The starting design is a nanobody with no well-defined predicted pose on its target, a DUF190 domain-containing protein from the Terrabacteria group. All structures and binding effects described here are computed, and experiments might show something different.

Target: MSDGLRLTAFVSDSDLWHHKPVYHEIVRRAQKAGLAGASAFRGIEGYGATGRIHTTRILSLADELPTIVIIVDTRAKIEAFLPQLDELIPGGLATLEPVEILHFSAARQRRAM

Starting binder: DVQLVESGGGLVQPGGSLRLSCAASGFTFSTANMSWFRQAPGKEREFIGAISRSGGRTYYADSEKGRFTISRDNSKNTLYLQMNSLRPEDTAVYYCAALSVDDDDDDEPGLYWGQGTLVTVSS

Computed backbone of the complex, before any changes:
């Protein structure tokens, strides 16, 4: 049984860090850190702290769409990664959830490279 | 080559204090977030805390709040762990770890570990 964490970072597709989308910078830093993977998912509709709904269904509201970045890895790697999020999303929201990681045989070689 | 070398471990009495150091080389220290972990005999490696690359933010495991302090000196490429009010259950090998993120290198990605320094707290 493999013990891991799922890290979920909540951002907007319009959030920037040094002229780059924050979701991209999170993924890039996860790659550089050797995390098993990171995926960004752009929402088609949502709202945050302002309470205003943003949606691809209405052109005038198709900005600032919700975006989440999900990273799953061992607890140690996720915990060591957390200060990166503090730099990229100061005052932002992220969640950590314990997960059981299942490794299928075809994926083994990617981590060794 | 990234290298992390911990020092300052040893035998200390319960209630005592100890300051660990982690000397870093082979990367731009000021661009890395740094962490401390420990591993007691027969147990899994346990997160102690982490510090941002500027040193402005620190994060500690809930169980360690109030007794341990992480700091860094980027001019000396050194990470520190100040441990106070030590207890026998703090006996472990203490590891520093580096998460190297920098914009201009092709270094092997990953979390880099030191070799560890043993801390024994014995009455």
């Amino acid at each position: 049984m493999s013990d891991g964490l799922r890290l979920t970072a909540f951002v907007s597709d319009s959030d920037l860090w040094h002229h780059k989308p924050v979701y991209h910078e999170i993924v890039r830093r996860a790659q550089k850190a050797g995390l098993a993977g990171a995926s960004a998912f752009r929402g088609i509709e949502g709202y945050g702290a302002t309470g205003r709904i943003h949606t691809t269904r209405i052109l005038s509201l198709a900005d600032e769409l919700p975006t989440i970045v999900i990273i799953v890895d061992t607890r140690a790697k996720i915990e060591a990664f957390l200060p990166q999020l503090d730099e990229l999303i100061p005052g932002g929201l992220a969640t950590l959830e314990p997960v059981e990681i299942l490794h299928f045989s075809a994926a083994r070689q990617r981590r060794a490279m | 080559d990234v290298q992390l070398v911990e020092s300052g471990g040893g035998l200390v009495q319960p209630g005592g204090s100890l300051r660990l150091s982690c000397a870093a080389s082979g990367f731009t220290f000021s661009t890395a977030n740094m962490s401390w972990f420990r591993q007691a005999p027969g147990k899994e490696r346990e997160f102690i805390g982490a510090i941002s690359r500027s040193g402005g933010r620190t994060y500690y495991a809930d169980s360690e709040k109030g007794r341990f302090t992480i700091s860094r000196d980027n001019s000396k490429n050194t990470l520190y762990l100040q441990m106070n009010s030590l207890r026998p259950e703090d006996t472990a090998v203490y590891y520093c770890a580096a998460l190297s993120v920098d914009d201009d290198d092709d270094d092997e990605p990953g979390l880099y570990w030191g070799q560890g320094t043993l801390v024994t707290v014995s009455s």

Numbering is sequential along each chain and follows no antibody scheme. Mutations are always in the binder, and each step is compared with the incumbent, the best design so far.

## Step 1: L99V

L99V shortens Leu99 in CDR3, which has no assignable contacts. Predicted binding is reduced, and the starting design stays. The pose remains uncertain, so contacts cannot explain the loss.

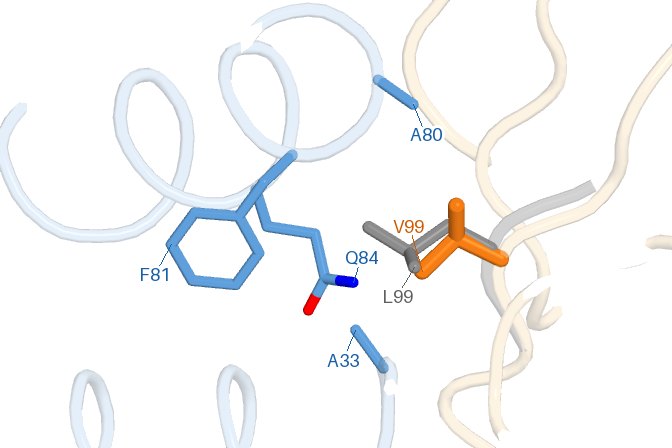
L99V beside target Ala33, Ala80, Phe81 and Gln84, with the old side chain gray, the new one orange and target residues blue. In every panel, a dashed line is a polar contact in that particular model; the text goes by what most predictions agree on, which may be fewer bonds.

## Step 2: L99F/S100N/V101Y

Two aromatic rings and an amide replace consecutive CDR3 residues whose partners are unknown. Predicted binding is essentially unchanged. No clear pose emerges, and the mutations are dropped.

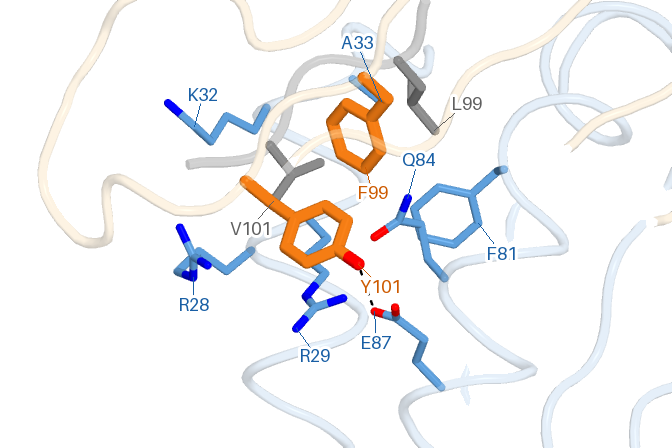
L99F and V101Y with target Arg29, Lys32, Ala33, Phe81 and Gln84.

## Step 3: G110Y

G110Y puts a large ring on CDR3 Gly110, also without known partners. The variant underperforms in silico and is discarded. Losing glycine's flexibility may matter, but there is no reliable pose to judge from.

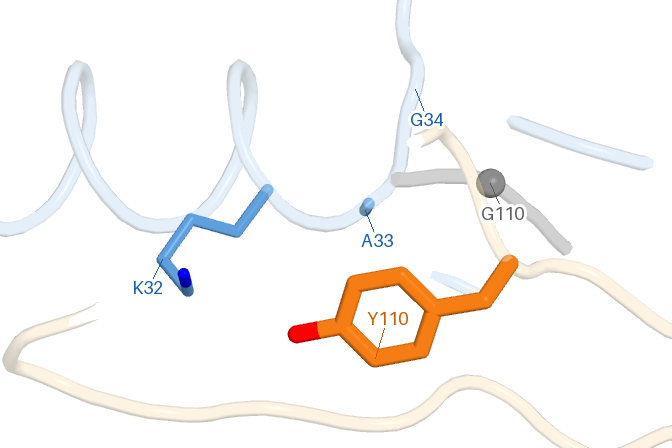
G110Y near target Lys32, Ala33 and Gly34.

## Step 4: N33F/L111I

This step changes Asn33 in CDR1 and Leu111 in CDR3, neither yet placed on the target. Predicted binding stays about level, and the pair is not kept. Contacts do appear, though without a net gain: Phe33 rests on target Pro83, Gln84 and Glu87, and Ile111 on target Lys77.

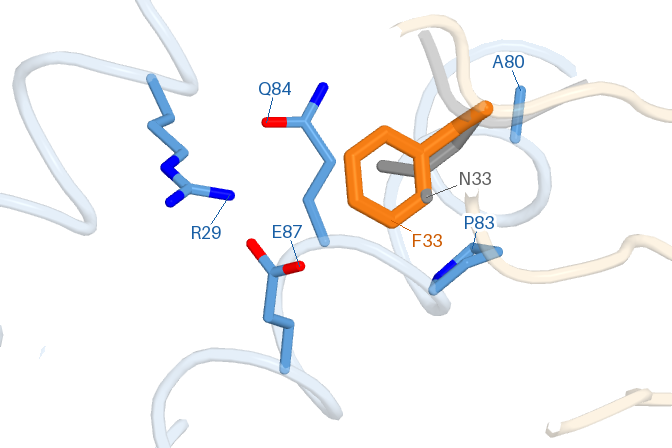
N33F with target Pro83, Gln84 and Glu87.

## Step 5: P109G

P109G exchanges a rigid CDR3 proline, without defined contacts, for flexible glycine. Predicted binding is improved, giving a new incumbent.

The nanobody now settles on a largely helical face of the target. Gly109 only grazes target Lys32, but binder Gly110 forms a backbone-to-backbone hydrogen bond with that residue. The benefit probably comes from letting the loop take a better-fitting shape.

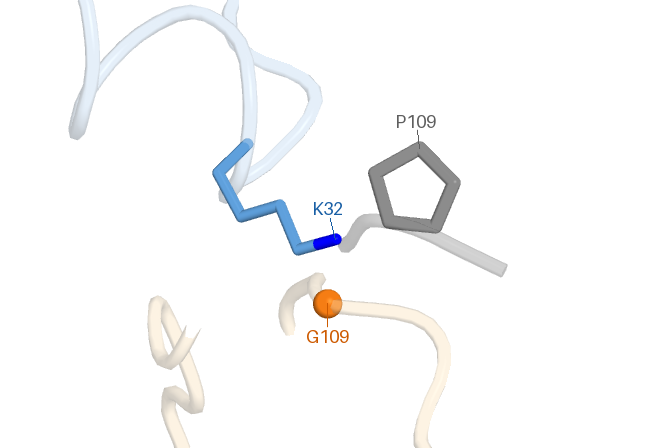
P109G near target Lys32, with the old binder laid onto the new pose.

## Step 6: R53K/G110D

Arg53 in CDR2 forms a salt bridge with target Glu87 while lying near the like-charged target Arg29, and Gly110 holds the backbone bond to target Lys32. R53K/G110D is computed to be strongly unfavorable and is rejected. The defined pose disappears. Lysine preserves the charge, making aspartate the likelier cause, although the two are not separated here.

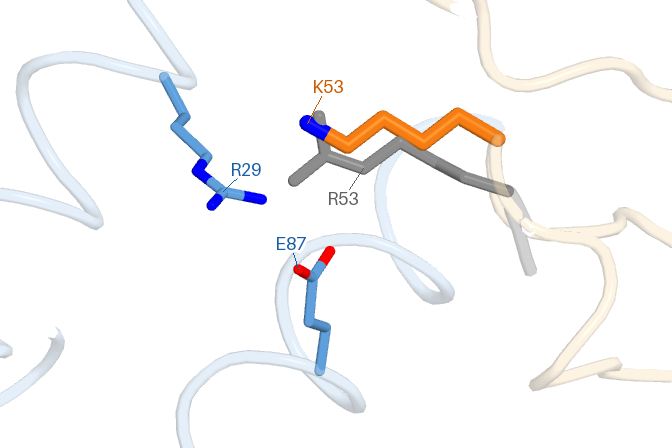
R53K with target Arg29 and Glu87.

## Step 7: N33Q/R57E/L99H

Asn33 touches target Pro83 and hydrogen-bonds to Gln84, Arg57 in CDR2 pairs with target Asp86, and Leu99 nestles against target Ala33, Phe81 and Gln84. Changing all three is predicted to diminish binding sharply, so the incumbent stands. No reliable pose survives. Glutamate could repel target Asp86, and histidine may suit a largely nonpolar patch poorly.

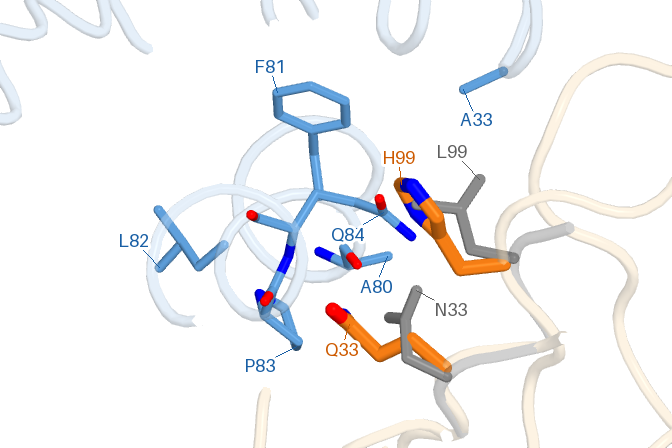
L99H and N33Q laid onto the earlier design's pose, with target Ala33, Phe81, Pro83 and Gln84.

## Step 8: L99I/G109P

Leu99, against target Ala33, Phe81 and Gln84, becomes its isomer, while Gly109, skimming target Lys32, reverts to proline. Predicted binding is reduced, and neither mutation is kept. The pose is again uncertain, as it was with the original proline, though isoleucine's branching may contribute.

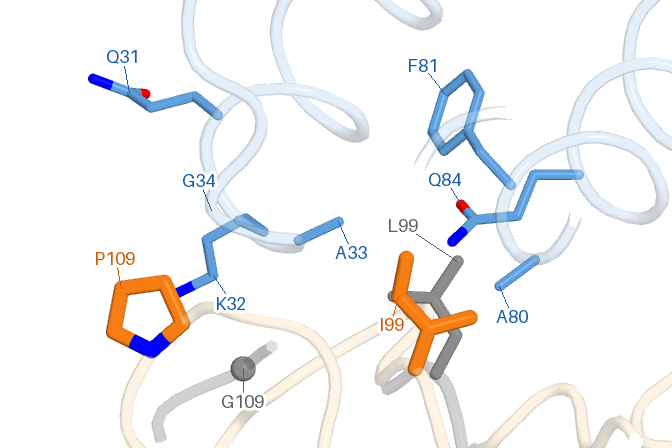
L99I and G109P with target Lys32, Ala33, Ala80, Phe81 and Gln84.

## Step 9: N33D/S52N/S100I

Asn33 contacts target Pro83 and Gln84, Ser52 in CDR2 has no steady partner, and Ser100 brushes target Lys32. N33D/S52N/S100I is predicted to boost binding greatly and becomes the incumbent.

Asp33 retains the Pro83 contact and Gln84 hydrogen bond, Asn52 grazes target Pro83, and Ile100 lightly touches target Lys32 and Ala33. Elsewhere, Gly110 moves its backbone bond from target Lys32 to Ala33, Leu111 gains target Ala76, and Val101 leaves target Ala33. A better-seated CDR3 may explain the gain, which cannot be credited to one mutation.

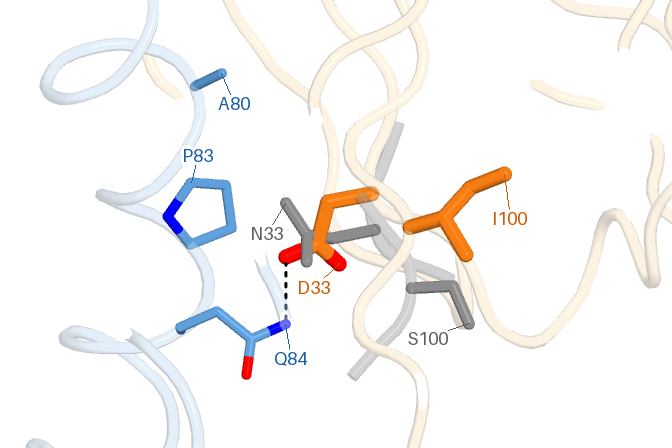
N33D and S100I with target Ala80, Pro83 and Gln84.

## Step 10: S35Y/G110Y

Tyrosines replace CDR1 Ser35, which just reaches target Ala80, and Gly110, bonded to the backbone of target Ala33. The variant underperforms badly in silico and is dropped. It lacks a settled pose, plausibly because one or both rings crowd a close-fitting interface.

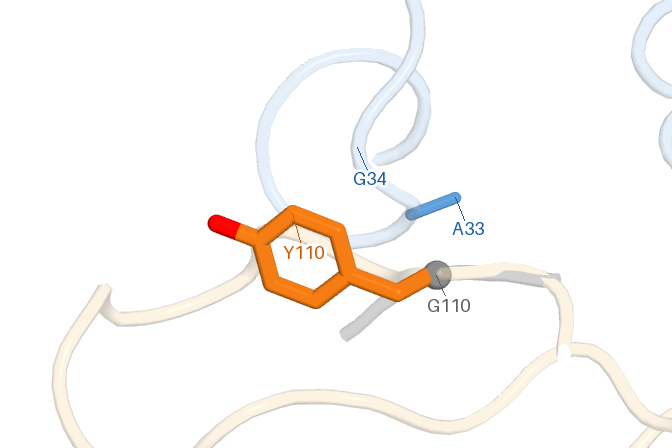
G110Y laid onto the earlier design's pose, beside target Ala33 and Gly34.

## Step 11: D33G/Y59F

Asp33 engages target Pro83 and Gln84, while Tyr59 in CDR2 lies against target Pro83 and Asp86, hydrogen-bonding to the latter. D33G/Y59F is computed to be unfavorable and is set aside. Gly33 makes no steady contact, Phe59 shifts to target Leu82, and binder Glu44 approaches the like-charged target Asp3. The lost hydrogen bonding probably contributes.

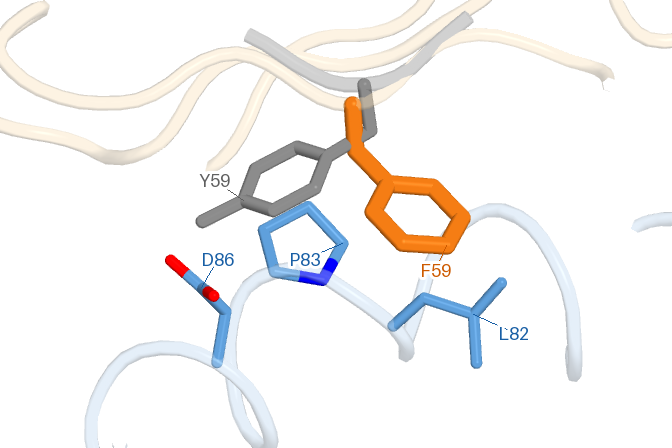
Y59F with target Leu82, Pro83 and Asp86.

## Step 12: R57K/D107V

Arg57 leans on target Asp86 and forms a salt bridge with it, whereas Asp107 in CDR3 has no steady partner. R57K/D107V outperforms the incumbent in silico and replaces it. Lys57 keeps the same interactions, Val107 finds no lasting contact, and binder Glu44 moves near target Asp3. These contacts do not explain the gain.

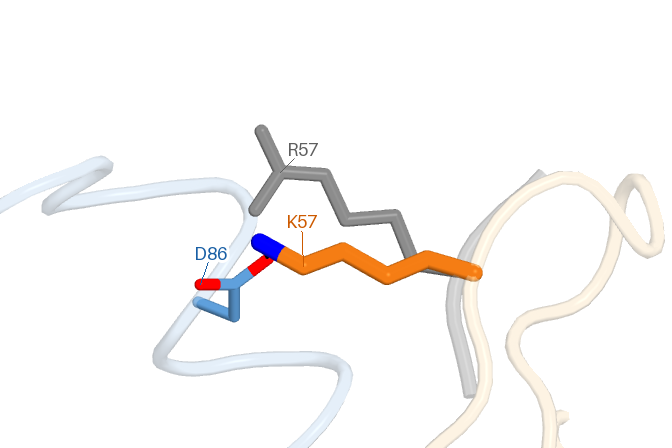
R57K beside target Asp86.

## Step 13: N52S/G109P

Two starting residues return, replacing Asn52, which grazes target Pro83, and Gly109, which skims target Lys32, Ala33 and Gly34. Predicted binding is reduced, and the incumbent holds.

Ser52 still grazes Pro83. Pro109 presses on target Lys32, which also gains a salt bridge from binder Asp103 and takes back Gly110's backbone bond. Leu99 loses target Ala80, and Leu111 loses target Ala76. Proline seems to draw CDR3 away from the nonpolar patch.

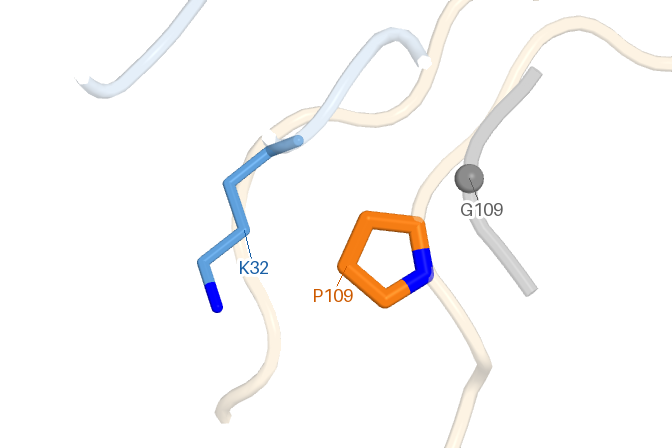
G109P beside target Lys32.

## Step 14: R53K/I100F/L111Y

Arg53 pairs with target Glu87, Ile100 brushes target Lys32 and Ala33, and Leu111 covers target Ala76, Lys77 and Ala80. The triple mutation is predicted to diminish binding greatly and is rejected.

Lys53 keeps the salt bridge, and Phe100 remains peripheral. Tyr111 contacts target Ala33, Lys77 and Ala80 and hydrogen-bonds to the Lys77 backbone. Despite gains elsewhere, Gly110 loses its backbone bond, Leu99 leaves target Ala80, and framework Trp113 leaves target Ala76. The added bulk probably disturbs the fit.

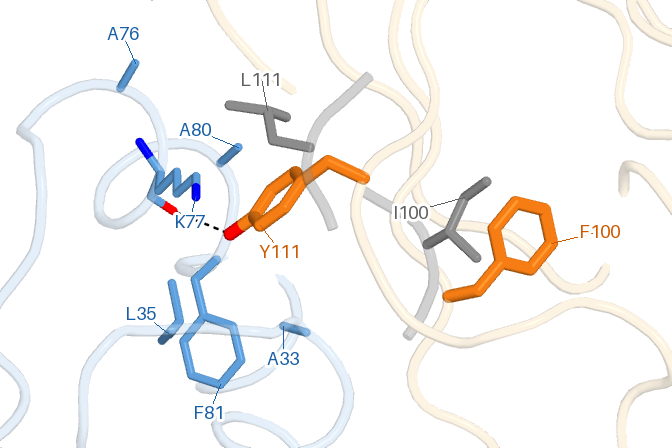
L111Y and I100F with target Ala33, Ala76, Lys77 and Ala80.

## Step 15: R53K/D105S

This step changes Arg53, close to target Glu87 and Arg29, and Asp105, a CDR3 residue without steady contacts. Predicted binding is about the same, so the incumbent remains. Lys53 scarcely reaches Glu87 but avoids Arg29, and binder Asp103 gains a salt bridge with target Arg28. These effects may cancel, and R53K now seems unlikely to explain the large losses in steps 6 and 14.

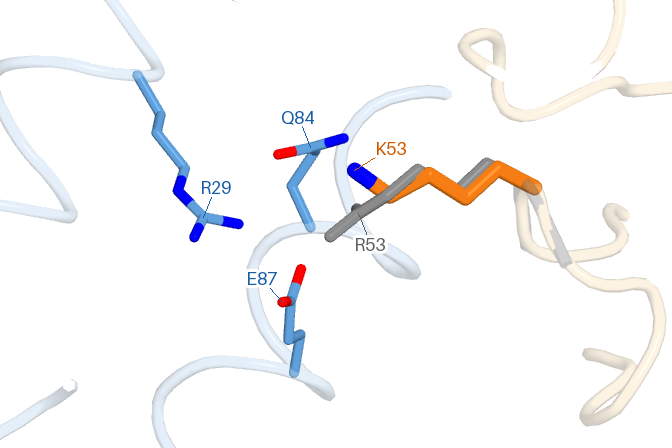
R53K with target Arg29, Gln84 and Glu87.

## Step 16: R53Y/V101Q

Tyrosine replaces Arg53, the partner of target Glu87, and glutamine replaces Val101, which sits against target Arg29, Lys32 and Gln84. The pair is computed to be unfavorable and is dropped. Tyr53 hydrogen-bonds to Glu87, while Gln101 retains only Lys32. Binder Tyr59 loses its bond to target Asp86, and Leu111 loses target Ala80. Compact, nonpolar valine may fit better among those long side chains.

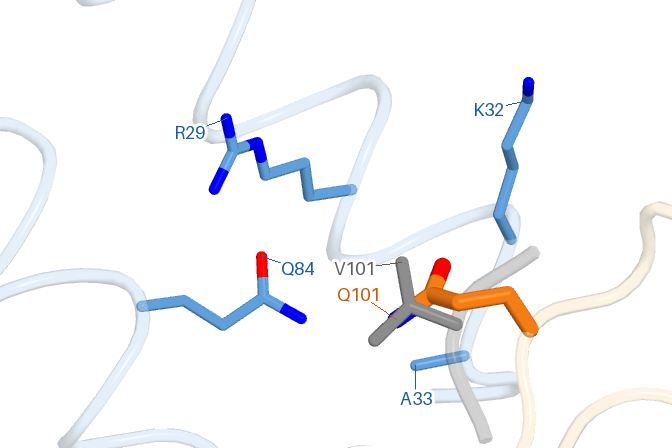
V101Q with target Arg29, Lys32, Ala33 and Gln84.

## Step 17: L99R

L99R introduces a charge where leucine meets target Ala33, Ala80 and Phe81. Predicted binding is severely reduced, and leucine stays. The variant has no dependable pose, probably because this hydrophobic patch cannot accommodate a long, charged side chain.

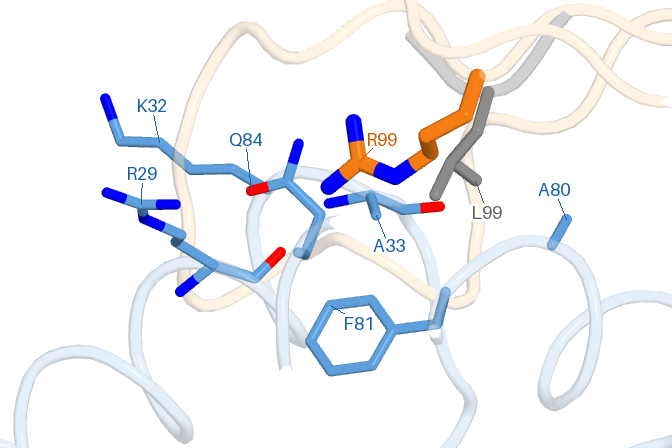
L99R laid onto the earlier design's pose, with target Ala33, Ala80 and Phe81.

## Step 18: Y59V/L99F/I100L

Tyr59 contacts target Pro83 and Asp86, Leu99 occupies the hydrophobic patch, and Ile100 skirts target Lys32 and Ala33. In silico, Y59V/L99F/I100L underperforms by a wide margin and is discarded. Its pose is unresolved. Phenylalanine may crowd the patch, while valine lacks tyrosine's reach and hydroxyl.

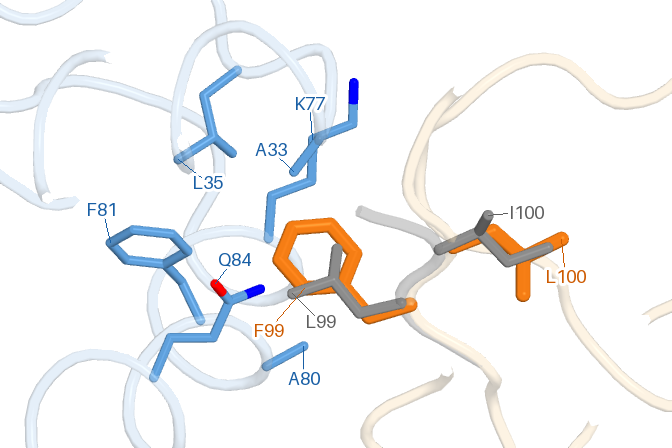
L99F and I100L with target Ala33, Leu35, Ala80 and Phe81.

## Step 19: R53E/Y59F/I100V

Arg53 pairs with target Glu87, Tyr59 bonds to target Asp86, and Ile100 lightly touches target Lys32 and Ala33. With all three mutated, predicted binding is roughly unchanged, and the incumbent is retained.

Glu53 hydrogen-bonds to target Gln84 but lies near the like-charged Glu87, Phe59 meets target Leu82, and Val100 stays peripheral. Lys57 loses its salt bridge, and Leu111 loses target Ala80. New packing may compensate, with binder Asp33, Lys57 and Leu99 meeting target Gln84, Glu87 and Leu35, respectively.

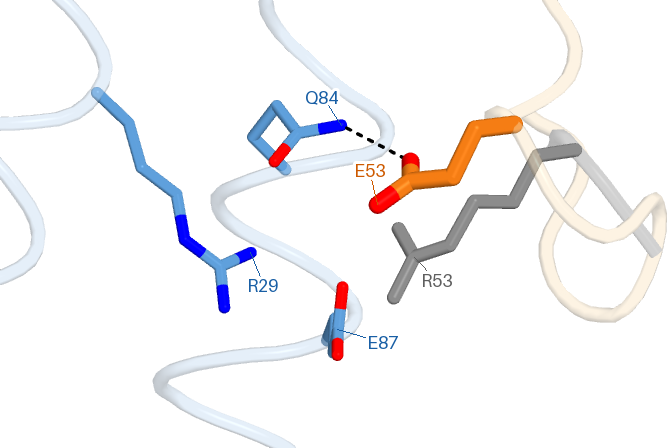
R53E with target Arg29, Gln84 and Glu87.

## What the target favors

The best design comes from step 12 and carries N33D/S52N/R57K/S100I/D107V/P109G. It far outperforms the start in silico, with an interface predicted at moderate confidence.

Final binder: DVQLVESGGGLVQPGGSLRLSCAASGFTFSTADMSWFRQAPGKEREFIGAINRSGGKTYYADSEKGRFTISRDNSKNTLYLQMNSLRPEDTAVYYCAALIVDDDDDVEGGLYWGQGTLVTVSS

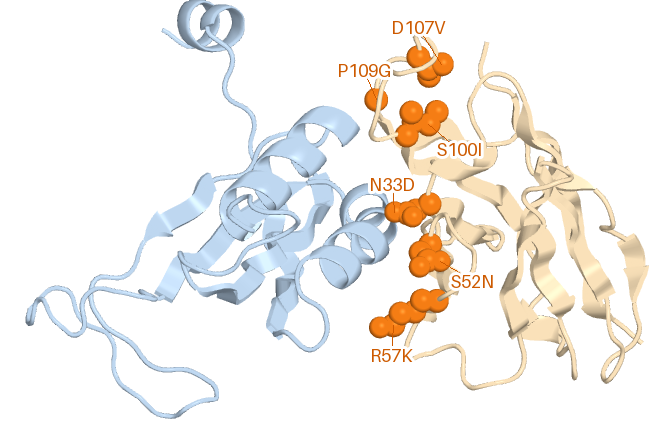
The final complex, with the target pale blue, the binder pale orange and side chains that differ from the start as orange spheres.

The predictions favor medium-sized aliphatic side chains on the target's nonpolar surface: binder Leu99 on target Ala33, Ala80 and Phe81, and binder Leu111 on target Ala76, Lys77 and Ala80. Binder Val101 fits alongside, while framework Phe37 and Trp113 cover target Ala76 and Phe47 meets target Glu79. Glycines are favored at binder positions 109 and 110, apparently letting CDR3 bond to the backbone of target Ala33.

Polar binder residues complete the modelled interface, with Asp33 bonding to target Gln84, Lys57 and Tyr59 to target Asp86, and Arg53 to target Glu87. These appear more negotiable, since positions 53 and 59 can change in some combinations without a net loss.

The predictions disfavor valine or arginine at binder position 99, proline at 109 and tyrosine at 110. Combined mutations also suggest avoiding aspartate at 110 and tyrosine at 35 or 111.